The target is the nucleoid-associated protein F4048_01025 from Gammaproteobacteria, possibly just one domain of it, and the binder is a helical minibinder of 63 residues.

Target sequence: MKKINDLGDFLGQAQQMQAHMQQLQSEITKTEVVGESGAGLVRLTMNGAHEVLKVSVDPSLMNPEESEILEELIAAAANDAARRVEAAHQKKMSEMAGGLGGLGGLARKLSG

Starting binder: PSAYLQAFLDIEAERRSLPPGSEAARILGGLQETMAEFPRRFGPADREARRTLRDQLRRYRAQ

The site is helical, with hydrophobic target residues such as F10, L11, M21, M93 and L100 lying alongside polar Q15, Q18, Q25 and R108. The binder meets it with its first two helices. All structures here are computed, and every binding outcome is judged from those modelled interfaces rather than measured. Each mutant is built on and compared with the current lead, initially the starting binder.

## Mutant 1: M35Y and A45Q

With M35Y and A45Q, the design is predicted to bind far worse and is dropped. Binder M35, in helix 2, lies against target M21 and L100, while loop residue A45 only grazes the target. The mutant cannot be placed reliably, so its contacts are unknown. A rigid ring may not fit where methionine does, but neither substitution is isolated.

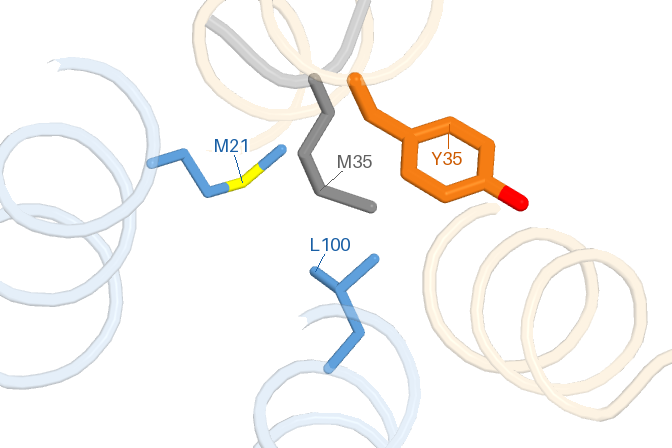
M35Y near target M21 and L100, with the old side chain gray, the new one orange and target residues blue. Dashes in these pictures mark polar contacts in a single prediction; the discussion ignores those that don't recur across predictions.

## Mutant 2: E14L

E14L outperforms the start in silico and becomes the current lead. In helix 1, leucine keeps glutamate's contacts with target F10, A107 and L110 and the backbone hydrogen bond to S111, giving up the side-chain hydrogen bonds to that serine. This greasy patch probably suits a hydrocarbon better than a partly buried charge.

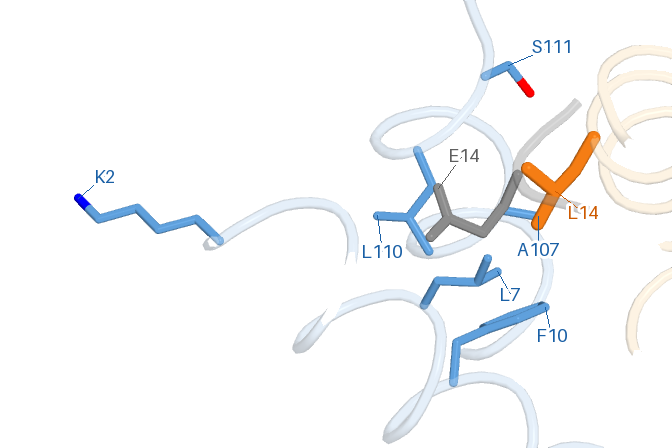
E14L with target F10, A107, L110 and S111.

## Mutant 3: L14I and I27D

Combining L14I with I27D gives a poorer predicted binder, which is discarded. Isoleucine reaches the same hydrophobic patch but loses the backbone bond to target S111. In helix 2, aspartate trades packing against target L11 and Q15 for a hydrogen bond to Q15. Either loss could be responsible.

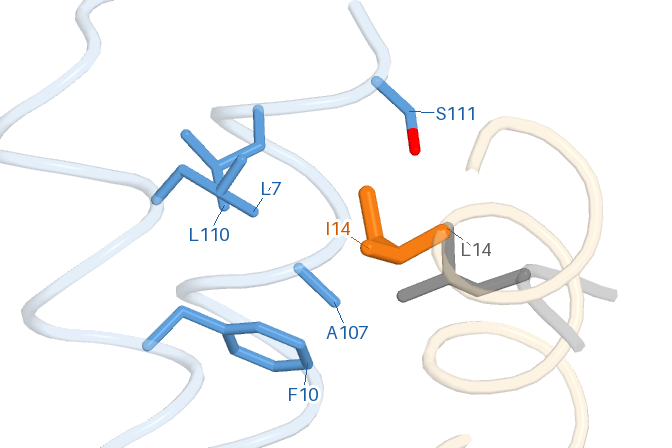
L14I with target F10, A107, L110 and S111.

## Mutant 4: R41L

R41L ranks about the same, so arginine stays. Late in helix 2, leucine retains the contact with target Q25, reaches I28 and makes a backbone hydrogen bond to H89. The added contacts bring no predicted advantage, and the positive charge appears dispensable.

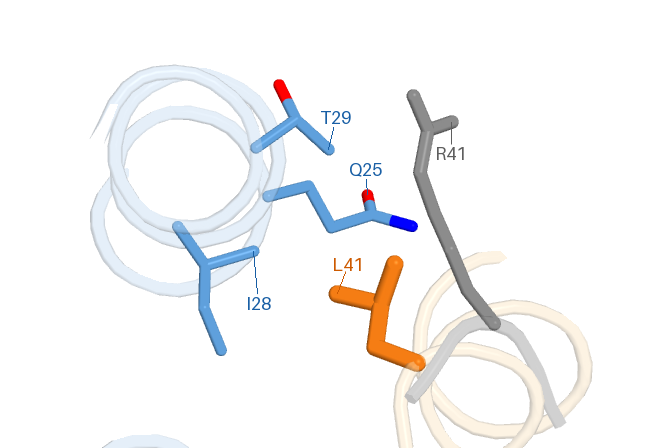
R41L with target Q25, I28 and T29.

## Mutant 5: Y4I and A24Y

The pairing of Y4I and A24Y is expected to be a much weaker binder and is rejected. Binder Y4 spans target M21, M93 and L100, whereas the shorter isoleucine reaches only A97 and L100. Tyrosine at 24 adds target L7 to alanine's contact with L11. Lost reach at 4 or crowding at 24 could explain the drop.

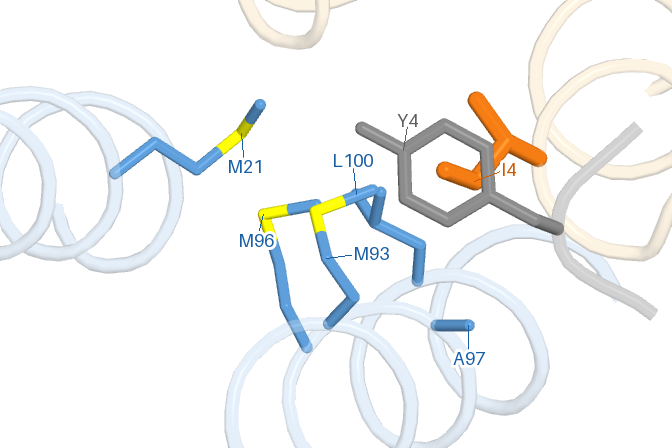
Y4I with target M21, M93, A97 and L100.

## Mutant 6: Q6L

Q6L is predicted to bind better and takes over as the current lead. Glutamine only brushes target R108, and leucine has no lasting contact at all. Farther away, binder F38 gains target I28, F42 gains A49 and R41 forms a backbone bond to H50, while Y4 loses M93. Any benefit seems indirect.

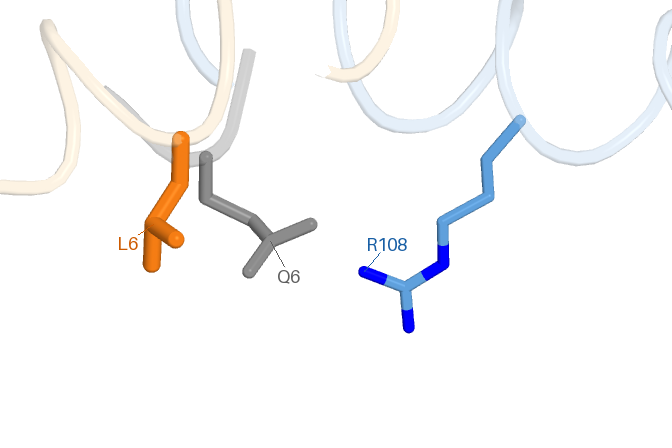
Q6L near target R108.

## Mutant 7: L18H and P39Y

L18H with P39Y ranks better, and both are carried forward. Loop histidine rests on target L7, which leucine hardly reaches. Tyrosine meets target M93, where proline offers no stable contact, and removing proline may also steady helix 2. Binder Y4 regains target M21 and M93, though the H50 and A49 contacts go. The credit cannot be divided.

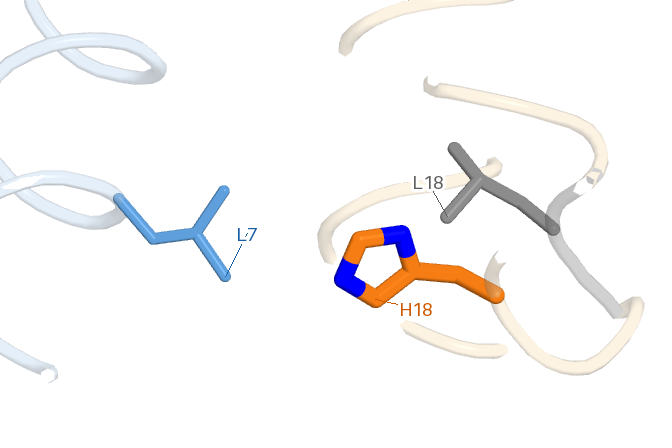
L18H beside target L7.

## Mutant 8: L31Y

Predicted binding is essentially unchanged by L31Y, which is not kept. From the middle of helix 2, tyrosine preserves leucine's contacts with target A14, M17 and Q18 and extends to M21 and L100. However, binder Y4 loses target M21 and A24 loses L11, so the ring may redistribute packing more than improve it.

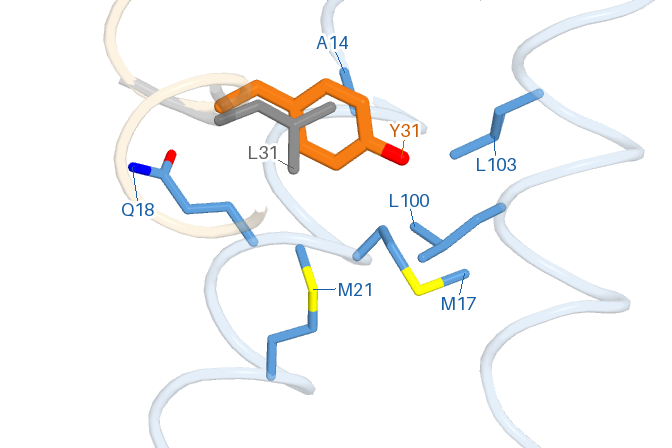
L31Y with target A14, M17, Q18, M21 and L100.

## Mutant 9: L31I and R47K

A mutant carrying L31I and R47K underperforms in silico and is set aside. Isoleucine touches the same target residues as leucine, but binder A24 loses target L11. Position 47, in helix 3, stays off the interface. Branching close to the backbone at 31 may shift helix 2, although R47K cannot be excluded.

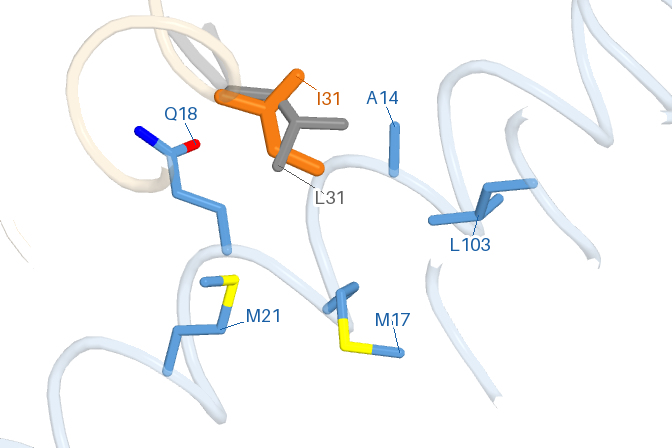
L31I with target A14, M17 and Q18.

## Mutant 10: L6Q and L53M

L6Q plus L53M is a better predicted binder and becomes the current lead. The restored glutamine again skims target R108, and position 53, in helix 3, remains clear of the target. Binder F42 gains target T29, while R41 loses its bond to T29 and Y4 loses M21. These contacts do not explain the gain, but leucine at 6 is evidently not required.

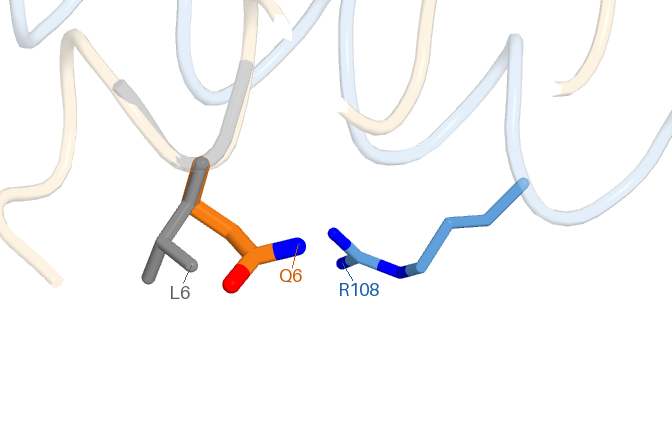
L6Q near target R108.

## Mutant 11: H18F

H18F performs about equally in silico, and histidine remains. Both rings lie against target L7, suggesting that this loop contact gains little from greater hydrophobicity.

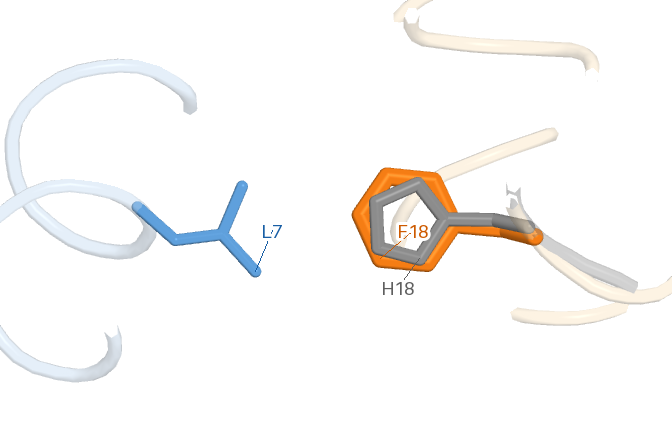
H18F beside target L7.

## Mutant 12: A3E and A45D

Together, A3E and A45D leave the ranking much as it was, and neither is adopted. Alanine at 3 scarcely meets target A97, whereas glutamate contacts A97 and G101. Position 45 stays out of contact. These peripheral positions seem to tolerate negative charge.

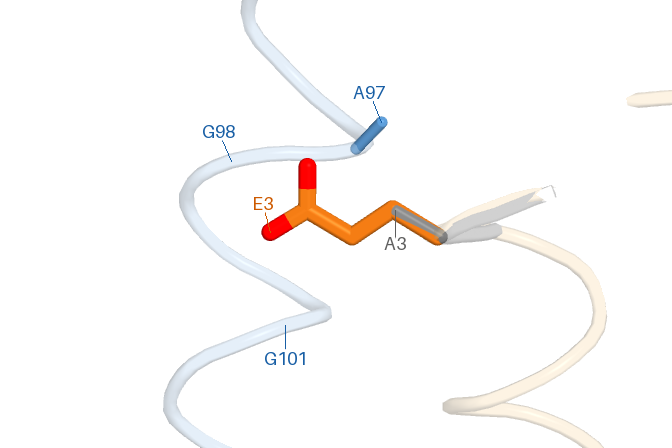
A3E with target A97, G98 and G101.

## Mutant 13: Q6M and F42L

Q6M with F42L is expected to be a weaker binder and is dropped. At the end of helix 2, F42 covers target Q25, I28, T29, H89 and M93, and leucine gives up Q25 and T29. Binder F38 also loses target I28, and R41 its hydrogen bond to Q25. Methionine at 6 makes no lasting contact, so the missing ring is the likelier cause.

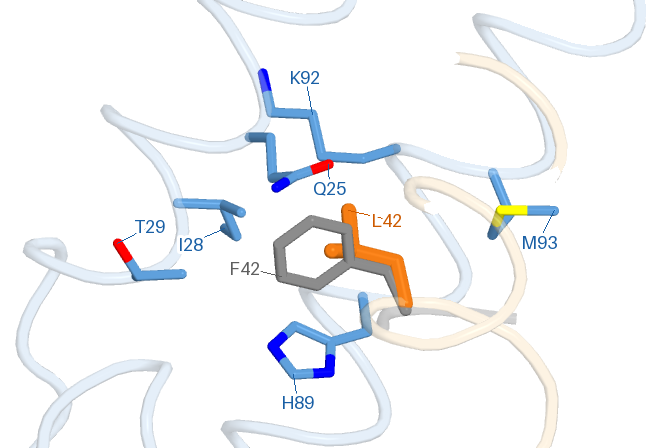
F42L with target Q25, I28, T29, H89 and M93.

## Mutant 14: F42M and G43V

The F42M and G43V mutant ranks worse and is not retained. Methionine also misses target Q25 and T29, with the same losses at binder F38 and R41. Loop valine contacts target M93 more than glycine does, but may strain the turn. The pattern again suggests a need for breadth at 42.

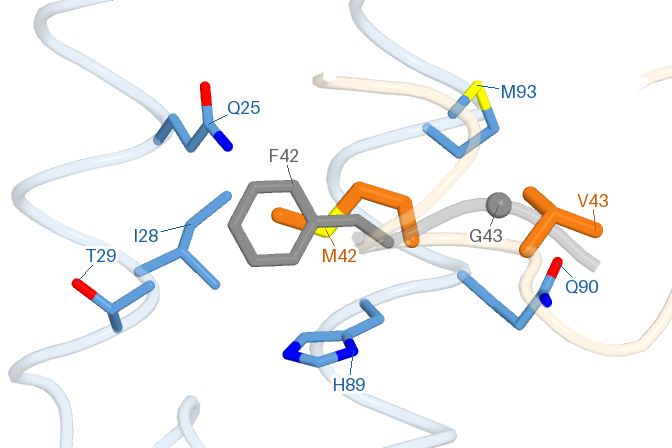
F42M and G43V with target Q25, I28, T29, H89 and M93.

## Mutant 15: L31I and F38L

L31I alongside F38L is predicted to bind worse, so the current lead stands. Leucine at 38 keeps target M21, Q25 and M93 but loses the ring's reach to L24, I28 and M96. Isoleucine at 31 loses target M17, and binder A24 again parts from L11. Since L31I appears in an earlier decline, F38L cannot be singled out.

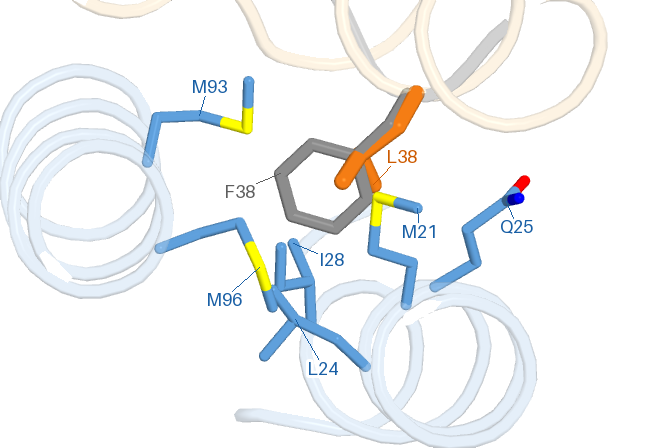
F38L with target M21, L24, Q25, I28, M93 and M96.

## Mutant 16: L14N and F42A

With L14N and F42A, the design underperforms in silico and is discarded. Asparagine hydrogen-bonds to the backbone of target A107 but loses L110. Alanine abandons target Q25, I28 and T29, touching H89, Q90 and M93 instead. Hydrophobic coverage shrinks at both ends of the interface, probably outweighing the new bond.

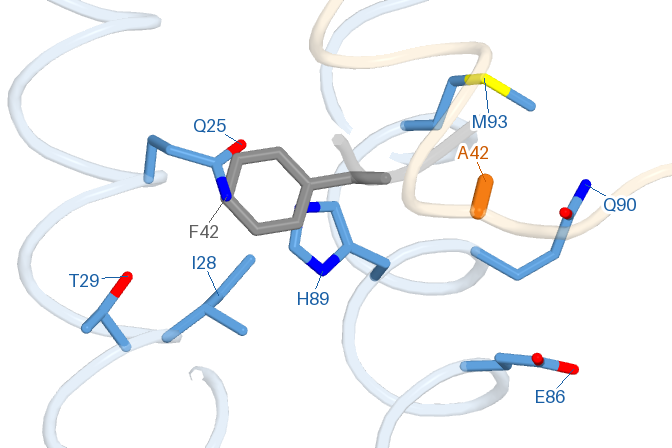
F42A with target Q25, I28, T29, H89, Q90 and M93.

## Mutant 17: L31H and Y39M

L31H and Y39M yield a far poorer predicted binder, which is rejected. Histidine keeps leucine's partners, adds target L103 and hydrogen-bonds to the backbone of A14. Methionine still meets target M93, while binder F38 loses L24. Since tyrosine is tolerated at 31, burying a more polar ring is a likelier problem than size, though Y39M may contribute.

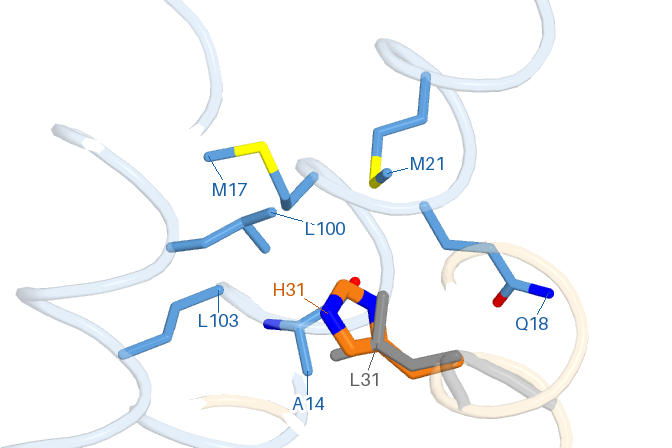
L31H with target A14, M17, Q18 and L103.

## Mutant 18: A3V and F38M

A3V with F38M ranks about level with the current lead and is not taken up. Valine makes fuller contact with target A97. Methionine holds target M21, Q25 and M96 but loses L24, I28 and M93. A flexible hydrophobic chain may suffice at 38, unless valine is masking a cost.

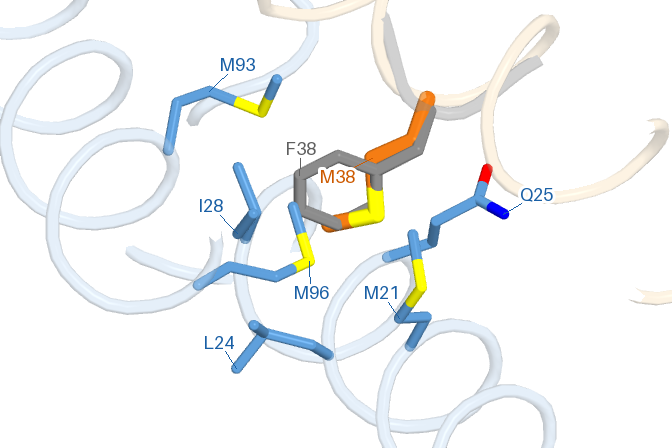
F38M with target M21, L24, Q25, I28, M93 and M96.

## Mutant 19: T34W and R41T

The combination of T34W and R41T is predicted to bind far worse and is dropped. Binder T34 hydrogen-bonds to target Q18 and touches M21. Tryptophan loses both interactions, lying across Q18, Q22 and Q25, and binder G30 loses its backbone bond to Q18. Threonine at 41 forfeits the bond to target Q25. Because R41L is tolerated, bulk at 34 is the stronger suspect.

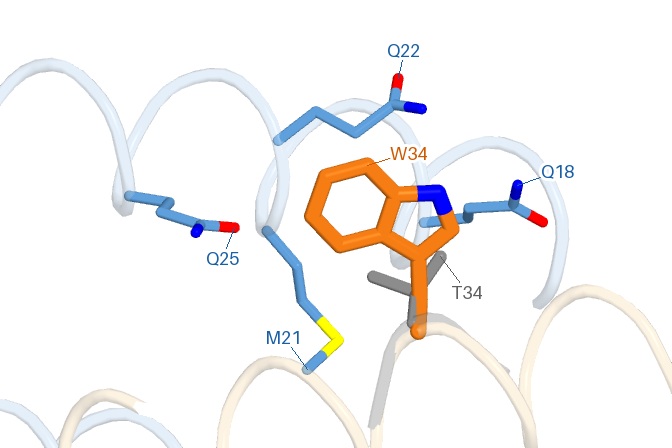
T34W with target Q18, M21, Q22 and Q25.

## The final design and its site

Mutant 10 is the best design, differing from the start by E14L, L18H, P39Y and L53M. It ranks far better than the starting binder, with a confidently modelled interface.

Final binder: PSAYLQAFLDIEALRRSHPPGSEAARILGGLQETMAEFYRRFGPADREARRTMRDQLRRYRAQ

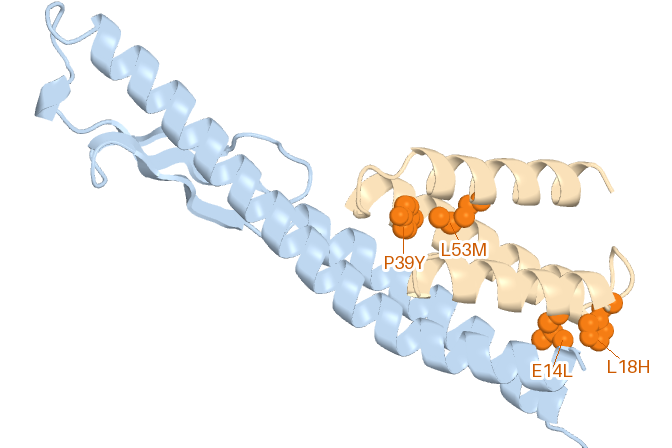
The final complex, with the target pale blue, the binder pale orange and side chains that differ from the start as orange spheres.

The predictions favor continuous hydrophobic coverage of this target. The clearest single lesson is leucine at binder position 14, against target F10, A107 and L110. The other preferences rest largely on paired substitutions: Y4 across target M93 and L100, flexible M35 against M21 and L100, and a broad F42 ring over Q25, I28, T29, H89 and M93. Position 31 accepts leucine or tyrosine, and 38 phenylalanine or perhaps methionine. Binder H18 and Y39 extend coverage to target L7 and M93, while A24, I27 and L28 cover L11.

The favored designs also keep binder T34 and the G30 backbone bonded to target Q18, and the untested salt bridge from binder D10 to target R108. Positions 3, 6, 41 and 45 look more permissive. The predictions argue against shrinking 4 or 42, placing bulky rings at 24, 34 or 35, using isoleucine or histidine at 31, and exchanging hydrophobic packing for an extra hydrogen bond.